# A minibinder for an MmcQ/YjbR family protein: residue chemistry at a Leu-Phe patch with an acidic rim

## The site and the starting design

The most distinctive residue of the site was an exposed leucine, followed directly in the chain by a phenylalanine, on a target helix otherwise lined with charged and polar side chains. The target was an MmcQ/YjbR family DNA-binding protein from the Rhizobium/Agrobacterium group, and the sequence below may be one domain of it. Structures and effects alike were computed, and no experiment measured either.

Target sequence: MRTEDLEKWAMSLPGAVESAHFGKRDFRVGKRIFMSLPEAGRAVVKFTPDQQKLFLETEPGVCAAVPGGWGAKGWTSVYFADAEEDIIGHVMETAWRNVAPKGLLKPAHQAE

Starting binder, a 71-residue minibinder: SEAELQAFLGLVEKLKNILIGIKKQAPDDWRRLYNYAAPRVLKIARGRLSPAQVEKVRQKFKQALKEVAAS

The leucine was target Leu54 and its neighbor was Phe55. In the starting model, binder helix 1 set Ile18, Leu19 and Ile22 against Leu54, while Leu33 and Tyr36 of binder helix 2 covered both Leu54 and Phe55. Charged target residues surrounded this patch: Asp50, Glu57, Glu59, Glu84, Asp86 and Glu93 were acidic, and Lys53 and Arg97 were basic. Binder Lys14 paired with target Glu57, binder Arg40 with target Glu59 and Glu84, and binder Asp29 with target Arg97.

## The two binder helices and the Leu54-Phe55 patch

The first variant carried p.Val12Ala, a substitution in helix 1 that shortened a hydrophobic side chain. Val12 had no lasting contact with the target. The change was predicted to be neutral, so the starting design remained the best design so far. Ala12 made no lasting contact either, which probably explains the result.

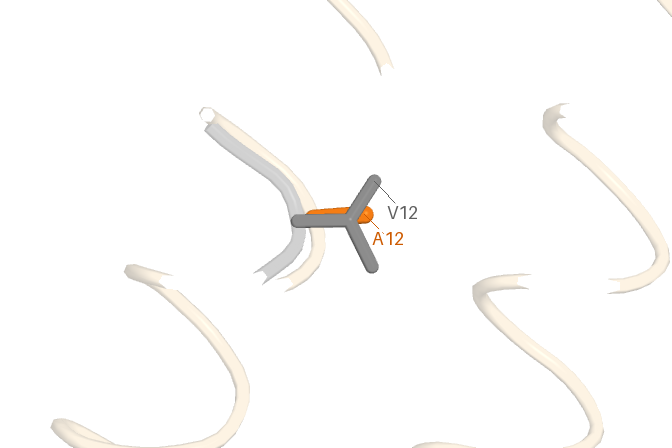
Close-up of p.Val12Ala, with the old side chain in gray and the new one in orange; no target residue, which would be blue, is close enough to be drawn. These views use one predicted model apiece and draw its polar contacts as dashes; only those that persist from model to model count as bonds in the text.

The next variant carried p.Ala37Gly in the middle of helix 2, where Ala37 lightly grazed target Thr58. By the score it was inferior to the best design so far, and it was not kept. Gly37 had no lasting contact with the target. Glycine has no side chain and tends to loosen a helix, so a less firmly held helix 2 may have added to the loss of that small contact.

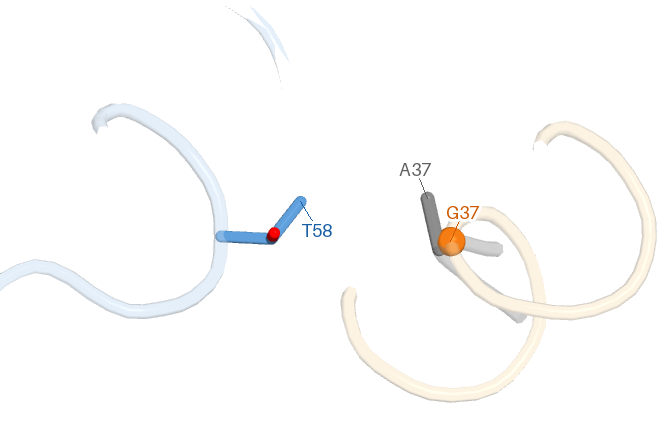
Close-up of p.Ala37Gly beside target Thr58.

Three substitutions were then combined: p.Ile22Trp, p.Leu33Phe and p.Tyr36Val. Ile22 had rested on target Asp50, Gln51 and Leu54, and Leu33 on Leu54 and Phe55. Tyr36 had covered Leu54, Phe55, Glu59 and His90 and hydrogen-bonded to Glu59. The variant was predicted to bind far worse than the best design so far and was dropped. The binder shifted in its modelled placement. Trp22 moved to target Arg97, Phe33 spread over Leu54, Phe55, His90 and Thr94, and Val36 kept only His90. Lys14 also lost its salt bridge with Glu57. The new side chains may have fitted the patch poorly in size, but the combination does not show which one was responsible.

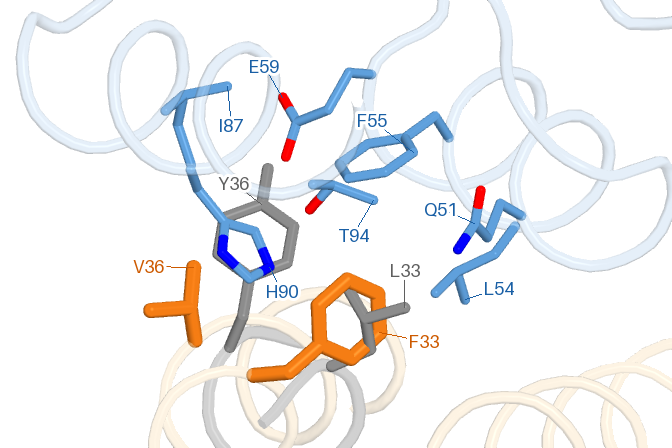
Close-up of p.Leu33Phe and p.Tyr36Val among target residues that include Leu54, Phe55, Glu59 and His90.

In helix 1, p.Asn17Glu exchanged a neutral polar side chain for a negatively charged one. Asn17 had no lasting contact with the target. The model expected no real change in affinity, and the best design so far stayed in place. Glu17 also stayed clear of the target, so its charge probably had little to act on.

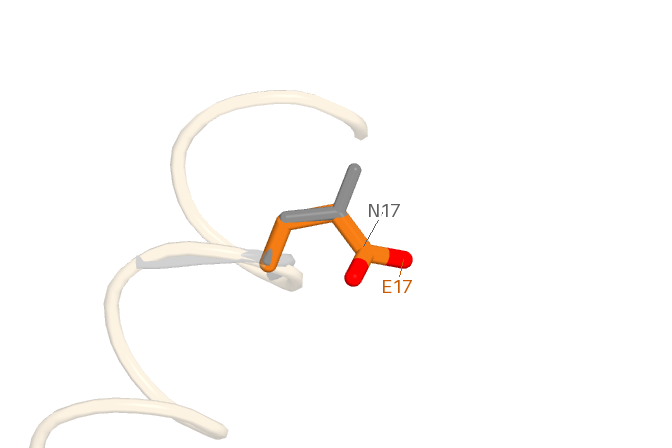
Close-up of p.Asn17Glu, with no target residue close enough to be drawn.

## Helix 2 and the target's His90 helix

Binder Arg32 lay against target Glu93 and Thr94 and hydrogen-bonded to Thr94, although it also sat near the like-charged Arg97. The substitution p.Arg32Tyr replaced it with a neutral aromatic residue. This variant was less likely to bind than the best design so far, by the model, and was set aside. Tyr32 rested on His90 and Glu93 but lost the hydrogen bond to Thr94, and elsewhere Ile22 lost its contact with Leu54. A likely reason is that tyrosine brought no positive charge to acidic Glu93.

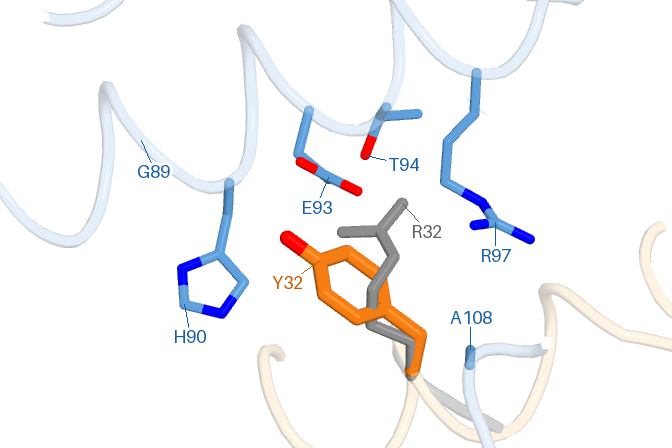
Close-up of p.Arg32Tyr near target residues that include His90, Glu93, Thr94 and Arg97.

Three residues beyond Tyr36 in the same helix, Pro39 had no lasting contact with the target. The substitution p.Pro39Arg put a long, positively charged side chain there. The variant was superior by the score and became the best design so far. Arg39 formed a salt bridge with target Asp86, and this pairing of opposite charges is the likely source of the predicted gain.

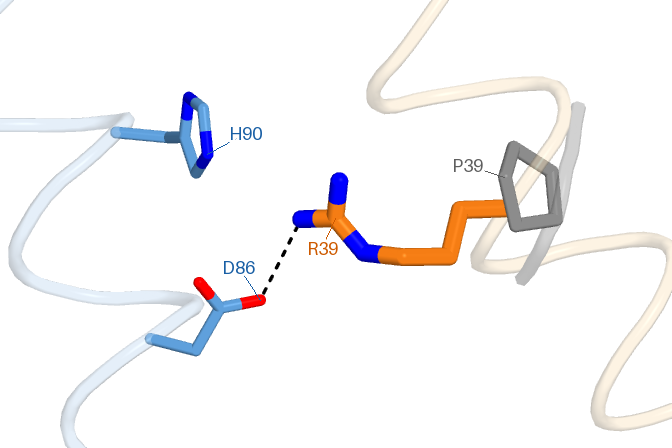
Close-up of p.Pro39Arg with target Asp86 and His90.

With Arg39 in place, the following variant combined p.Ala26Asn, p.Tyr36Ser and p.Val41Asn. Ala26, in the loop between the helices, brushed target Gln51, and Val41 brushed Thr58. Tyr36 covered Phe55, Glu59 and His90 and hydrogen-bonded to Glu59. The combination was expected to reduce affinity relative to the best design so far, and it was not carried forward. Asn26 made only slight contacts, with Thr48, Gln51 and Asn98, and Asn41 still brushed Thr58. Ser36 kept His90, now with a hydrogen bond, but lost Phe55 and Glu59. The salt bridges from Arg32 to Glu93 and from Arg39 to Asp86 also disappeared. Serine is too small to replace the tyrosine ring, which may have contributed, though the three changes were not separated.

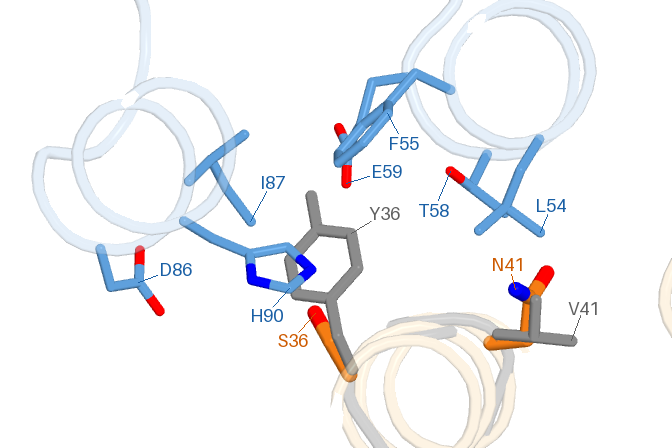
Close-up of p.Tyr36Ser and p.Val41Asn near target residues that include Phe55, Thr58, Glu59 and His90.

Another triple variant carried p.Asp28Asn, p.Arg40Lys and p.Val41Arg. The backbone of Asp28 hydrogen-bonded to target Arg97. Arg40 bridged Glu59 and Glu84 and rested on Ile87, while Val41 lightly touched Thr58. The set was predicted to be deleterious, and the best design so far was retained. Asn28 gave up the backbone hydrogen bond and lay against Ala108. Lys40 kept its salt bridge with Glu84 but not the one with Glu59, and Arg41 had only a slight contact with Glu57. Leu15 also lost Thr58. The missing charge pair at Glu59 is a plausible part of the cause, but the combination leaves the shares open.

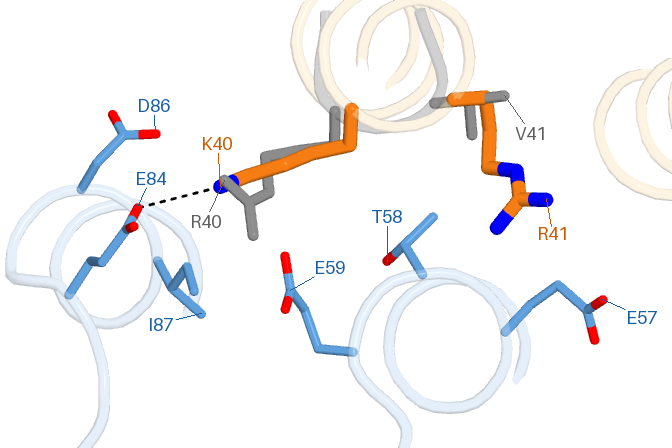
Close-up of p.Arg40Lys and p.Val41Arg near target residues that include Glu57, Glu59, Glu84 and Ile87.

## Helix 1 along Asp50, Leu54 and Glu57

The next set joined p.Leu15Ile and p.Ile18Val in helix 1 with p.Lys43Met in helix 2. Leu15 rested on target Thr58, Ile18 on Asp50, Lys53 and Leu54, and Lys43 was only lightly in touch with Glu84. The prediction was neutral, and the best design so far did not change. Ile15 turned to Leu54, Val18 kept all three of its partners, and Met43 had no lasting contact. Lys14 lost its packing against Glu57, and Leu19 its contact with Leu54. The two helix 1 swaps stayed hydrophobic and changed size little, which may be why they were tolerated.

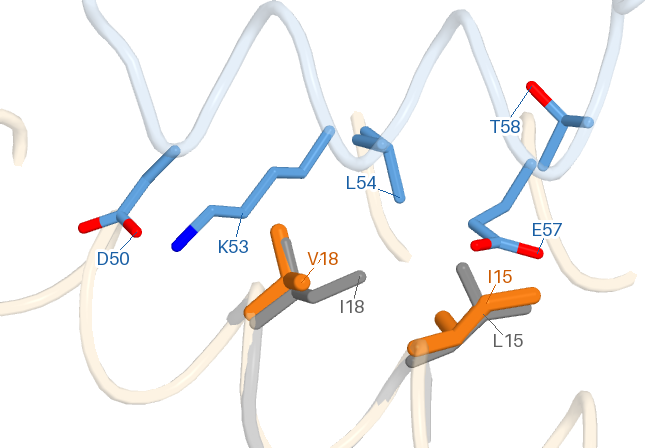
Close-up of p.Ile18Val and p.Leu15Ile near target Asp50, Lys53, Leu54, Glu57 and Thr58.

A further variant brought together p.Lys14Phe, p.Leu15Lys and p.Arg31Lys. Lys14 lay along target Glu57 and formed a salt bridge with it, Leu15 rested on Thr58, and Arg31 had no lasting contact. By the model, this combination was less likely to bind than the best design so far, and it was discarded. Phe14 still lay against Glu57 but without the salt bridge, Lys15 hydrogen-bonded to Thr58, and Lys31 remained free. Tyr36 and Arg40 gained contact with Thr58, while Leu19 lost Leu54. Putting a charged lysine in place of a hydrophobic leucine at position 15 may have weakened the packing, but no single substitution was isolated.

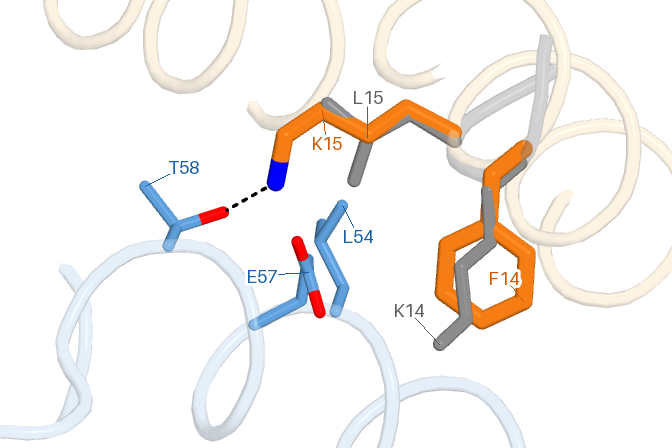
Close-up of p.Leu15Lys and p.Lys14Phe near target Leu54, Glu57 and Thr58.

Three positions changed together in the variant with p.Gly21Lys, p.Ala37Val and p.Ile44Lys. Gly21 grazed target Asp50, Ala37 grazed Thr58, and Ile44 had no lasting contact. The variant was predicted to bind better and became the best design so far. Lys21 settled against Asp50, Val37 covered Leu54 and Thr58, and the Lys44 side chain hydrogen-bonded to the backbone of Thr58. Gln25 gained a hydrogen bond to Asp50, Tyr36 reached Ile87 and Arg40 reached Thr58, while Leu15 lost Thr58. The added contacts fit the predicted gain, but this variant alone cannot divide the credit.

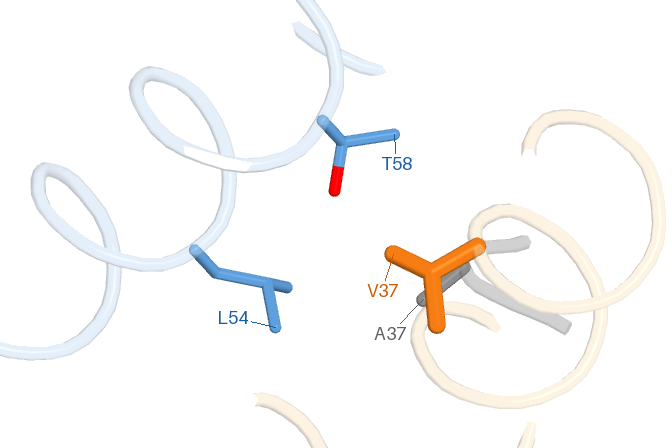
Close-up of p.Ala37Val with target Leu54 and Thr58.

From this new reference, p.Leu11Ile exchanged two hydrophobic residues of equal size near the start of helix 1. Leu11 lightly touched target Glu57. The substitution was predicted to be neutral, and the reference was kept. Ile11 made the same slight contact, and Leu15 came to rest on Glu57. The close similarity of the two side chains is the likely explanation.

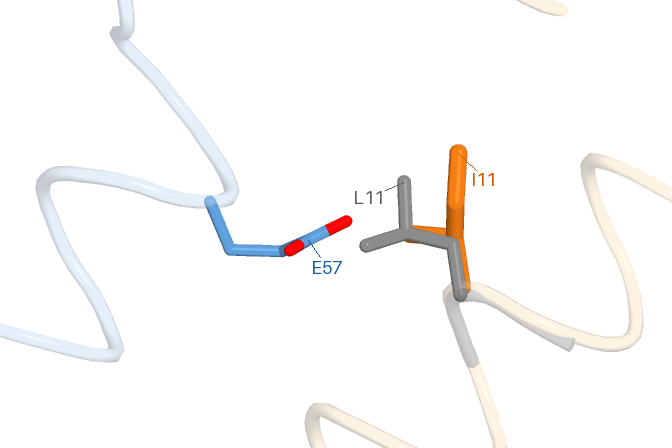
Close-up of p.Leu11Ile beside target Glu57.

## The charged rim around Glu84, Asp50 and Thr58

Lys43 in helix 2 now formed a salt bridge with target Glu84. The substitution p.Lys43Arg kept the positive charge but changed the group that carried it. Predicted binding was essentially unchanged, so the best design so far stood. Arg43 formed the same salt bridge, and the preserved charge probably accounts for the similar result.

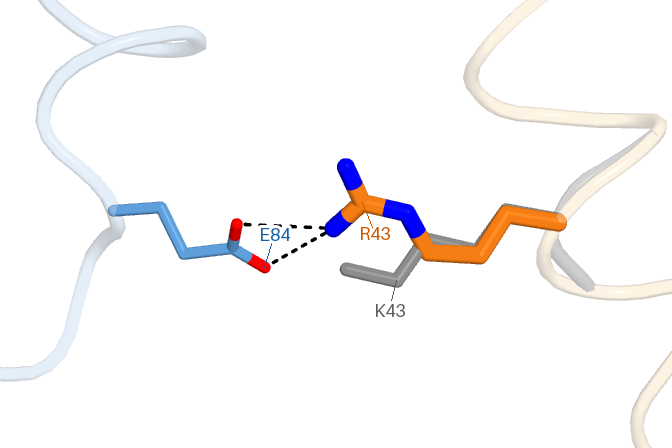
Close-up of p.Lys43Arg with target Glu84.

The next variant combined p.Lys21Glu, p.Val37Ala and p.Ala52Glu. Lys21 rested on target Asp50 and Val37 on Leu54 and Thr58, whereas Ala52, in helix 3, had no lasting contact. The model rated the set neutral, and it did not replace the best design so far. Glu21 stayed against Asp50 despite their matching negative charges, Ala37 kept only a slight contact with Thr58, and Glu52 remained free. Leu11 gained Glu57 and Leu15 gained Thr58, while Leu33 lost Leu54 and Arg40 lost Thr58. The contacts do not clearly explain why the changes balanced out.

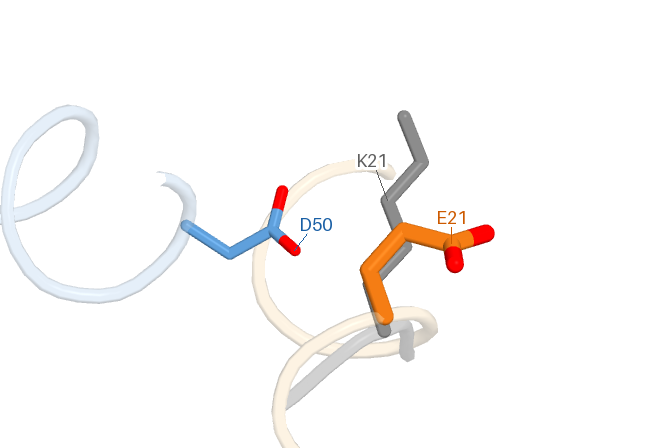
Close-up of p.Lys21Glu with target Asp50.

## The Tyr36 pocket and the Arg97 corner

Another combination held p.Ile18Gln, p.Asp29Tyr and p.Tyr36Asn. Ile18 rested on target Asp50, Lys53 and Leu54. Asp29 formed a salt bridge with Arg97, though it also lay near the like-charged Glu93. Tyr36 covered Phe55, Glu59, Ile87 and His90 and hydrogen-bonded to Glu59. The variant was far inferior by the score and was rejected. Gln18 kept Lys53 and Leu54 but lost Asp50. Tyr29 lay against Glu93, Thr94 and Arg97 and hydrogen-bonded to Thr94, including its backbone. Asn36 kept only His90, with a hydrogen bond, and Arg32 lost its contacts with His90. The small polar Asn36 could not cover what the tyrosine ring had covered, which may explain part of the large drop; the other two changes may also have contributed.

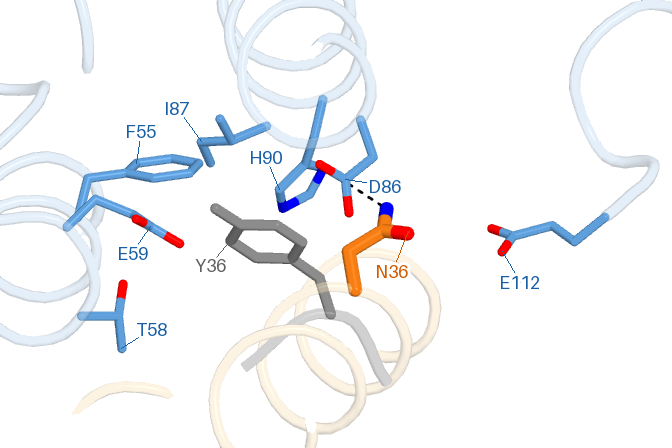
Close-up of p.Tyr36Asn near target residues that include Phe55, Glu59, Ile87 and His90.

## Single positions at the edge

At position 21, p.Lys21Phe replaced a charged side chain with an aromatic one. Lys21 lay against target Asp50. No meaningful change in affinity was expected, and the lysine was kept. Phe21 also lay against Asp50, so contact there did not appear to depend on a positive charge.

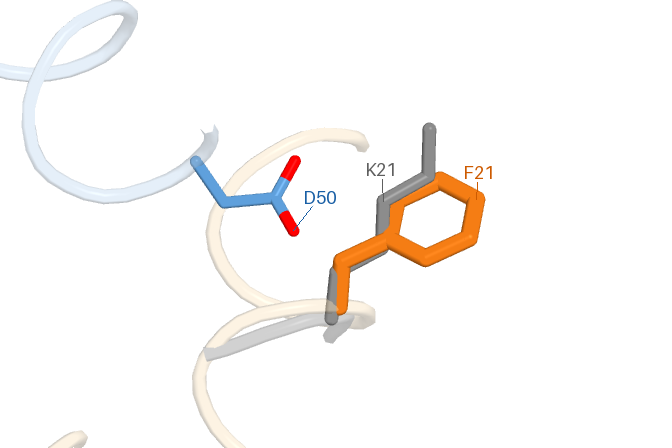
Close-up of p.Lys21Phe with target Asp50.

Near the end of helix 2, the Lys44 side chain hydrogen-bonded to the backbone of target Thr58. The substitution p.Lys44Asn put a shorter, uncharged polar group there. It was predicted to be neutral and left the best design so far as it was. Asn44 had no lasting contact, perhaps because it was too short, so the lost hydrogen bond seemed to matter little to the prediction.

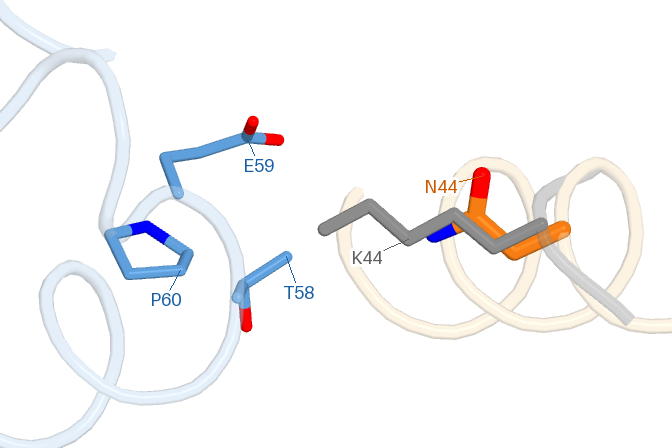
Close-up of p.Lys44Asn near target Thr58, Glu59 and Pro60.

At the Glu57 end of helix 1, p.Lys14Met removed a charge but kept a long side chain. Lys14 lay along target Glu57 and formed a salt bridge with it. The variant ranked level with the best design so far by the model and was not adopted. Met14 lost the salt bridge but rested on both Lys53 and Glu57, and that added packing may have offset the lost charge pair.

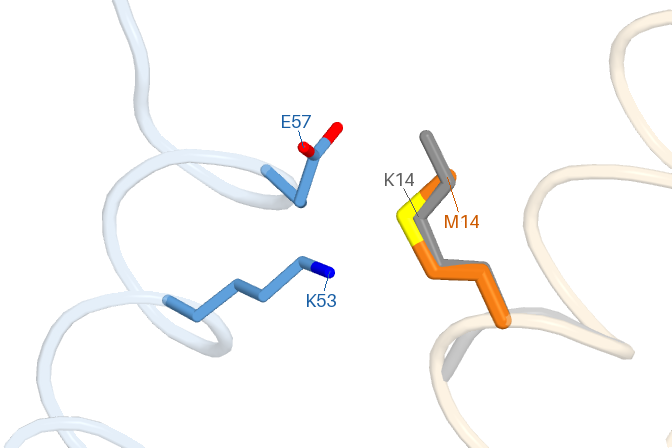
Close-up of p.Lys14Met with target Lys53 and Glu57.

## The overall best design

The overall best was the variant that had added p.Gly21Lys, p.Ala37Val and p.Ile44Lys to p.Pro39Arg. It was predicted to bind far better than the starting design, with a confidently modelled interface.

Final binder: SEAELQAFLGLVEKLKNILIKIKKQAPDDWRRLYNYVARRVLKKARGRLSPAQVEKVRQKFKQALKEVAAS

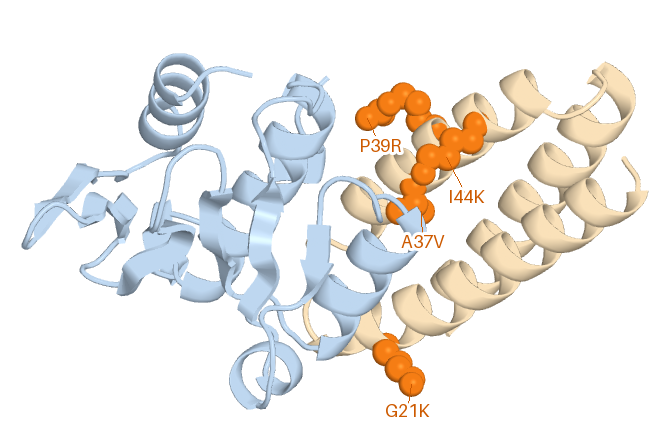
The whole final complex, with the target in pale blue, the binder in pale orange and the side chains that differ from the start as orange spheres.

## What this target wants from a binder

The predictions favored a hydrophobic core over target Leu54 and Phe55, built from binder Ile18, Leu19, Ile22 and Leu33. Valine at position 18 was tolerated within a neutral combination, while glutamine there belonged to a far worse one. Position 36 favored a large aromatic side chain that could also hydrogen-bond to Glu59. Valine, serine and asparagine each appeared there in variants predicted to be worse, though always beside other changes.

Around that core, the predictions favored positive charge facing the target's acids. The clearest single cases were Arg39, which paired with Asp86, and Arg32, near Glu93, where tyrosine was worse. Arg40, which bridged Glu59 and Glu84, looked better kept than changed to lysine, but that evidence came from a combination. At position 43, lysine and arginine were equivalent, and methionine was tolerated in a neutral set. Asp29 suited basic Arg97, although its replacement was tested only alongside others.

Other positions were more forgiving. Position 14 accepted methionine, position 21 accepted phenylalanine and position 44 accepted asparagine, so the joint gain from Lys21, Val37 and Lys44 cannot be assigned to any one of them. Positions 11, 12 and 17 tolerated the changes tried. The predictions advised against glycine at position 37, and, less certainly, against small or polar replacements at the core and lysine at position 15.